The starting design is a nanobody modelled against a bacterial DUF4442 domain-containing protein.

Target: MPLPTELARHLTEEKIAFVQRSGLRAEVLEPGYVRLRMPGAGNENHIGSMYAGALFTLAELPGGALFLTSFDSARFYPIVKEMTLRFRRPAKGDIRVEARLDAERIRQLETEAGERGKAEYSLELQLTDEQGEVVAESAALYQLRSHARP

Starting nanobody: QVQLVETGGGLVQPGGSLRLSCTASGFTIGDADMNWVRQAPGKGLEWLSLIEKKNGKKSYADSVKGRFTISRDNAKNTLYLQMNSLQPDDTAVYFCARIIYFNRGGGLIARAHWGQGTQVTVSS

Numbering is sequential along each chain. The binder's framework residues Val37, Leu45, Trp47 and Trp114 cover the target's N-terminal stretch, and Asp33 in CDR1 forms a salt bridge with target Lys15. CDR3 reaches from target Leu11 and Ile16 across to Ser73, Tyr77 and His147. All structures and binding changes here are computational predictions, unconfirmed by experiment. Each candidate is compared with the template, the best design so far.

## Candidate 1

Problem: What happens when the binder's Asn35, in CDR1, is mutated to Ile?

Solution: Predicted binding is improved, and this becomes the template. Both side chains touch target Leu7, but isoleucine probably suits that hydrophobic neighbor better than an amide does. Binder Trp47 and Ser59 also gain contacts with target His10, although some packing on target Pro4 is lost.

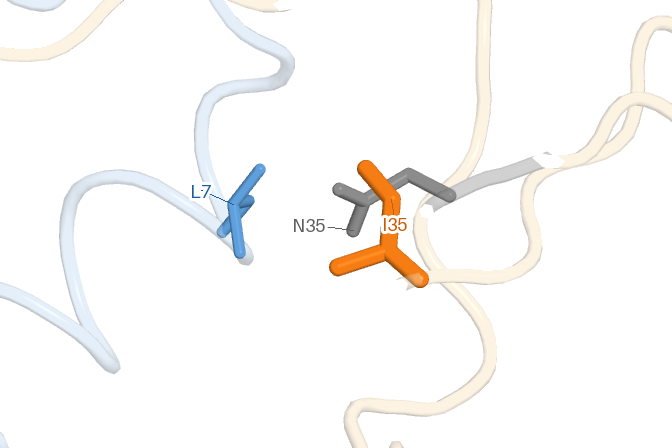
Asn35 to Ile beside target Leu7, with the old side chain gray, the new one orange and the target blue. Here and below, any dashes link polar atoms that lie close in one sampled model; only those that persist from model to model count as bonds in the text.

## Candidate 2

Problem: How do Gly105 to Asn and Leu108 to Phe fare together in CDR3?

Solution: The calculation disfavors them. Binder position 105 still only grazes target Val80. Phe108 keeps target Leu11, Lys15 and Ile16 but loses Leu68. The ring may fit less well than leucine, though neither mutation is tested alone.

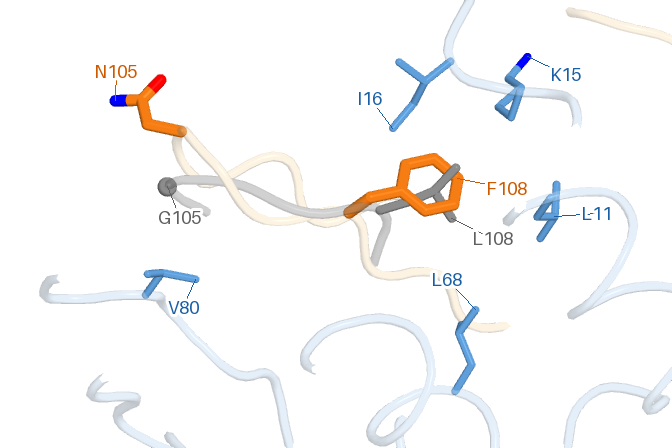
Gly105 to Asn and Leu108 to Phe, with target Leu11, Ile16, Leu68 and Val80.

## Candidate 3

Problem: What about Leu108 to Gln with Arg111 to Tyr, both in CDR3?

Solution: Predicted binding is reduced. Tyr111 extends beyond target Ser73 to Ala74 and His147, but Gln108 loses target Leu68. Placing a polar amide among hydrophobic side chains plausibly costs more than the tyrosine adds.

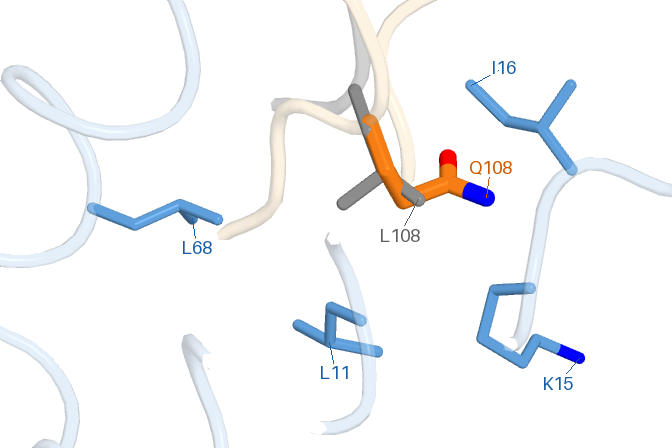
Leu108 to Gln among target Leu11, Lys15, Ile16 and Leu68.

## Candidate 4

Problem: What follows from Tyr101 to Asp and Gly107 to Ser in CDR3?

Solution: The pair is predicted to be deleterious. Ser107 keeps the backbone hydrogen bond to target Glu60 and adds another. However, Tyr101 lies against target Leu11 and Lys15, whereas Asp101 finds no stable partner despite its negative charge. Losing the ring is the likelier cause.

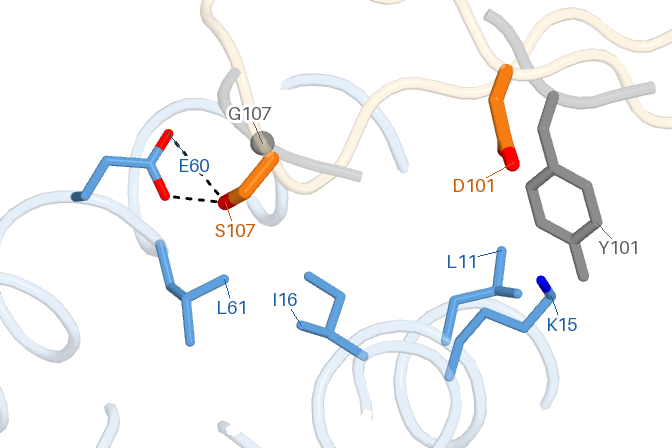
Tyr101 to Asp and Gly107 to Ser, with target Leu11, Lys15 and Glu60.

## Candidate 5

Problem: How does the design respond to Ile109 to Ser in CDR3?

Solution: Predicted binding is essentially unchanged, and the template stays. Serine retains target Phe67 and Pro78 while giving up Gly64, suggesting that a large hydrophobic side chain is dispensable here.

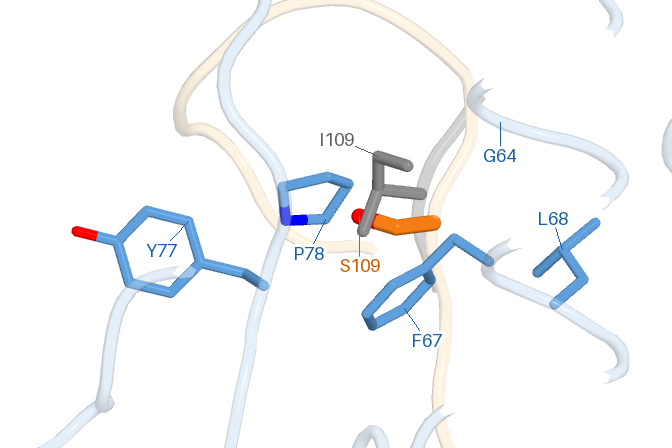
Ile109 to Ser near target Gly64, Phe67 and Pro78.

## Candidate 6

Problem: What is the effect of Leu50 to Tyr in CDR2?

Solution: It is disfavored by the calculation. Leucine only brushes target Leu7, His10 and Leu11, while tyrosine packs against the latter two and hydrogen-bonds to target Lys15. These added contacts do not explain the result.

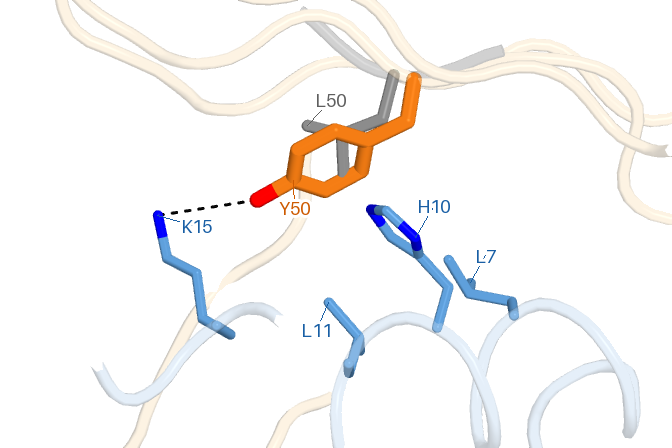
Leu50 to Tyr beside target Leu7, His10, Leu11 and Lys15.

## Candidate 7

Problem: What comes of Phe102 to Asn and Ala112 to Thr in CDR3?

Solution: The pair is predicted to be beneficial and enters the template. Asn102 trades packing on target His147 for a hydrogen bond to the backbone of target Pro78. Where Ala112 hardly reaches target Leu3, Thr112 rests against target Ser73, hydrogen-bonding to its backbone and side chain and to the backbone of target Ala74. Threonine's hydroxyl seems well suited to this loop, though either mutation could supply the gain.

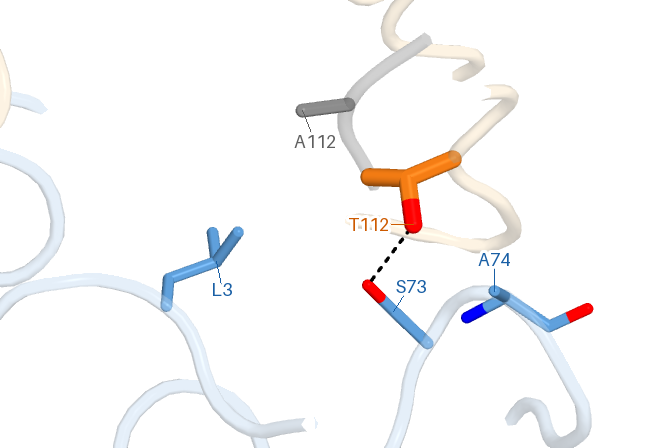
Ala112 to Thr with target Leu3, Ser73 and Ala74.

## Candidate 8

Problem: How do the CDR3 mutations Asn102 to Leu and Leu108 to Phe perform?

Solution: They reduce predicted binding. Leu102 exchanges the hydrogen bond to target Pro78 for packing on target Tyr77. Phe108 swaps target Thr12 for Lys15 and this time keeps Leu68, so losing that contact cannot explain both phenylalanine results.

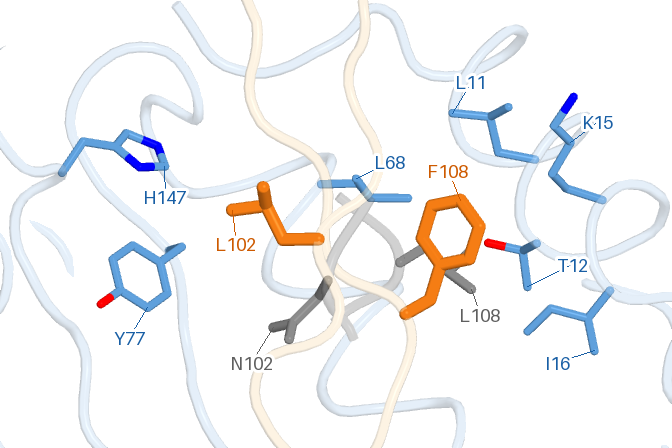
Asn102 to Leu and Leu108 to Phe, with target Thr12, Lys15, Leu68 and Tyr77.

## Candidate 9

Problem: What if Asn102 to Leu is paired with Arg104 to Lys, also in CDR3?

Solution: The calculation favors this pair, and both are carried forward. Leu102 again meets target Tyr77. Arg104 touches target Ile79 but sits near the like-charged target Arg145. Lys104 packs on target Tyr77 and Ile79, and its backbone hydrogen-bonds to that of target Val80.

Better strand pairing and less repulsion may contribute, although lysine is also positive. Since Candidate 8 shares Leu102, the difference between them lies at binder positions 104 and 108.

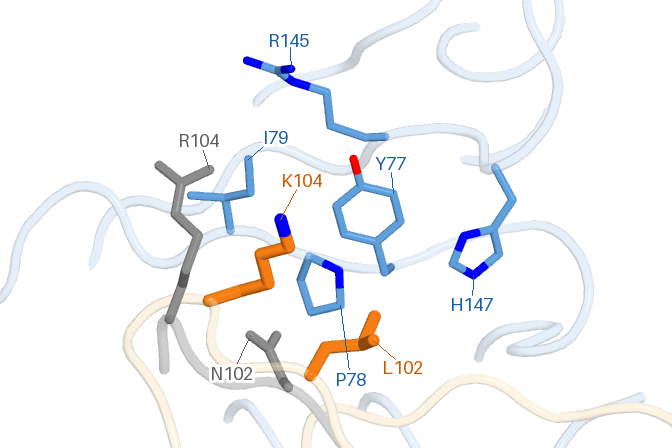
Asn102 to Leu and Arg104 to Lys near target Tyr77, Ile79 and Arg145.

## Candidate 10

Problem: What does Arg111 to Gln do in CDR3?

Solution: It is predicted to be roughly neutral and is not kept. Either side chain lies against target His147, so the positive charge appears unnecessary.

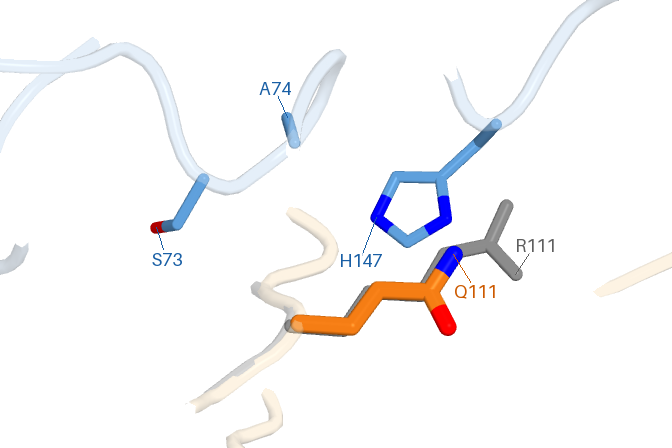
Arg111 to Gln with target Ser73, Ala74 and His147.

## Candidate 11

Problem: How do Ile100 to Gln and Lys104 to His fare in CDR3?

Solution: Predicted binding falls. Binder position 100 has no lasting target contact either way. His104 keeps target Tyr77 and Ile79 but loses the backbone bond to Val80. That loss may matter, though Gln100 could also affect the loop's shape.

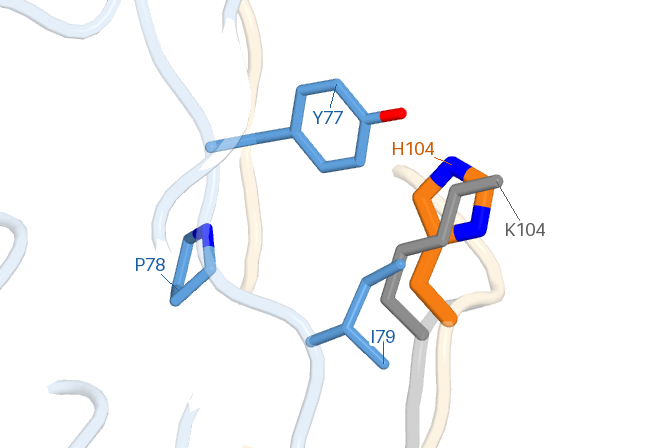
Lys104 to His beside target Tyr77, Pro78 and Ile79.

## Candidate 12

Problem: What results from Gly105 to Leu and Ile109 to Leu in CDR3?

Solution: The combination is predicted to be deleterious. Leu109 touches target Pro78 as isoleucine does, and Leu105 makes fuller contact with target Val80. Meanwhile binder Lys104 loses both its packing and its backbone bond, suggesting that the loop shifts along the target's strand.

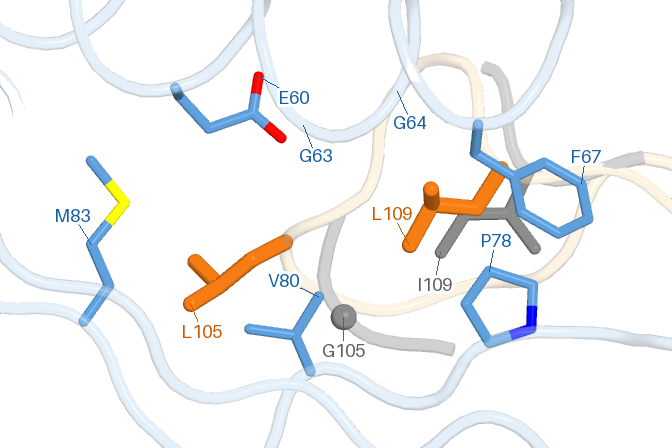
Gly105 to Leu and Ile109 to Leu, with target Phe67, Pro78 and Val80.

## Candidate 13

Problem: What is the effect of Thr112 to Gly in CDR3?

Solution: Predicted binding is greatly reduced. Glycine only skims target Leu3 and Ser73, and the hydrogen bonds to target Ser73 and Ala74 disappear, as does binder Lys104's bond to target Val80. This single mutation points to threonine as an anchor, with glycine's flexibility perhaps adding to the cost.

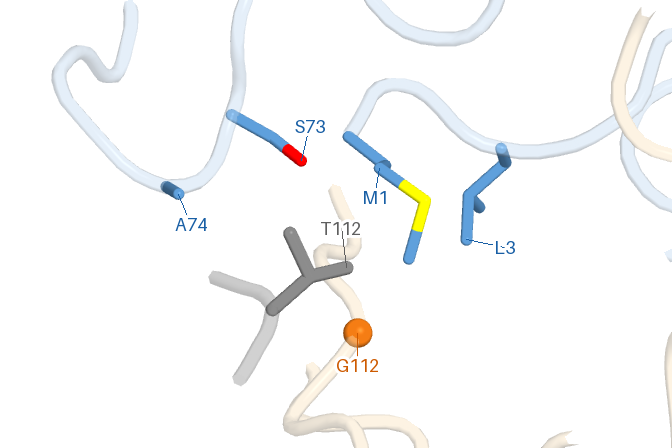
Thr112 to Gly near target Leu3, Ser73 and Ala74.

## Candidate 14

Problem: What happens with Tyr101 to Phe and Leu108 to Met in CDR3?

Solution: The calculation disfavors them. Phe101 keeps target Lys15 and adds Leu11. Met108 gains target Lys15 but loses Thr12, Leu61, Gly64 and Ala65. Branched leucine may fill the space between these helices better, though the missing tyrosine hydroxyl could also count.

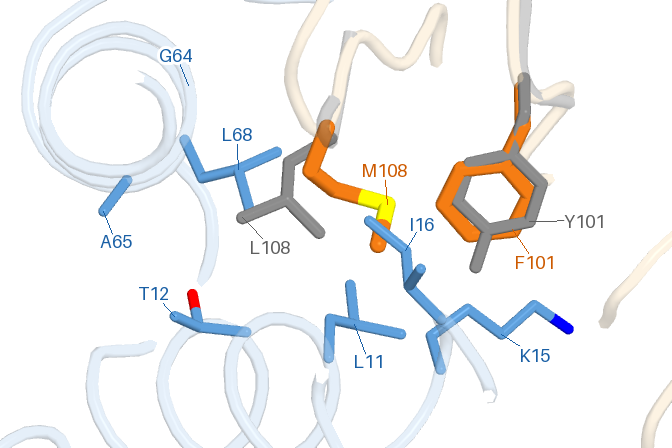
Tyr101 to Phe and Leu108 to Met, with target Leu11, Thr12, Lys15, Gly64 and Ala65.

## Candidate 15

Problem: How does Tyr101 to Gln fare in CDR3?

Solution: It is predicted to be strongly deleterious. Tyrosine leans on target Lys15, whereas glutamine holds no steady contact, and binder Lys104 loses its bond to target Val80. The ring probably covers the hydrocarbon part of target Lys15 and helps position CDR3.

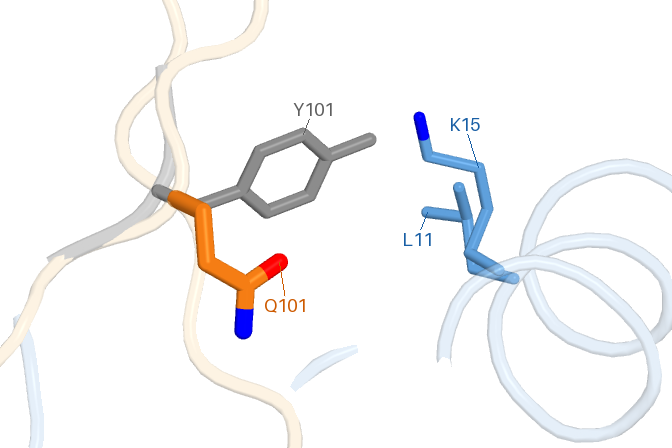
Tyr101 to Gln beside target Leu11 and Lys15.

## What the target wants

Candidate 9 is the best design overall, with predicted binding far better than the start. It carries Asn35 to Ile, Phe102 to Leu, Arg104 to Lys and Ala112 to Thr.

Final nanobody: QVQLVETGGGLVQPGGSLRLSCTASGFTIGDADMIWVRQAPGKGLEWLSLIEKKNGKKSYADSVKGRFTISRDNAKNTLYLQMNSLQPDDTAVYFCARIIYLNKGGGLIARTHWGQGTQVTVSS

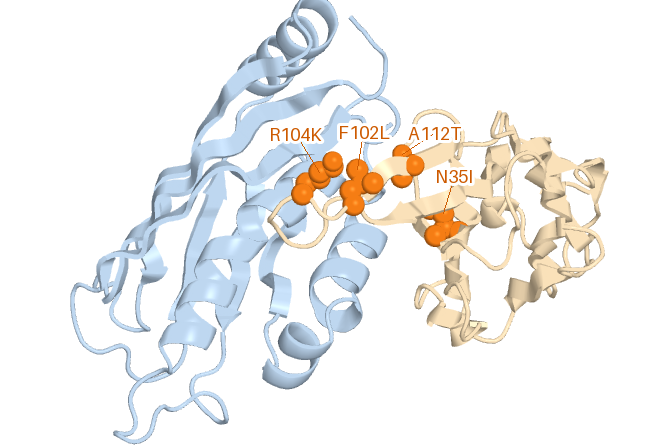
The final complex, with the target pale blue, the binder pale orange and the changed side chains as orange spheres.

On the target's helices, the predictions favor a binder with hydrophobic Ile35 against target Leu7, aromatic Tyr101 against target Lys15, and Leu108 among target Leu11, Ile16 and Leu68. Around these, binder Asp33 and Glu52 form salt bridges with target Lys15, and the framework covers the target's N-terminus.

Along the target's strand and adjoining loop, they favor packing combined with backbone hydrogen bonds: binder Leu102 on target Tyr77, binder Lys104 paired with target Val80, and the small hydroxyl-bearing Thr112 bonded to target Ser73 and Ala74. Binder positions 109 and 111 tolerate the smaller polar residues tried.

The predictions argue most strongly against glycine at binder position 112 and glutamine at 101. They also discourage tyrosine at 50 and, on the evidence of paired mutations only, replacing Leu108 or Gly105.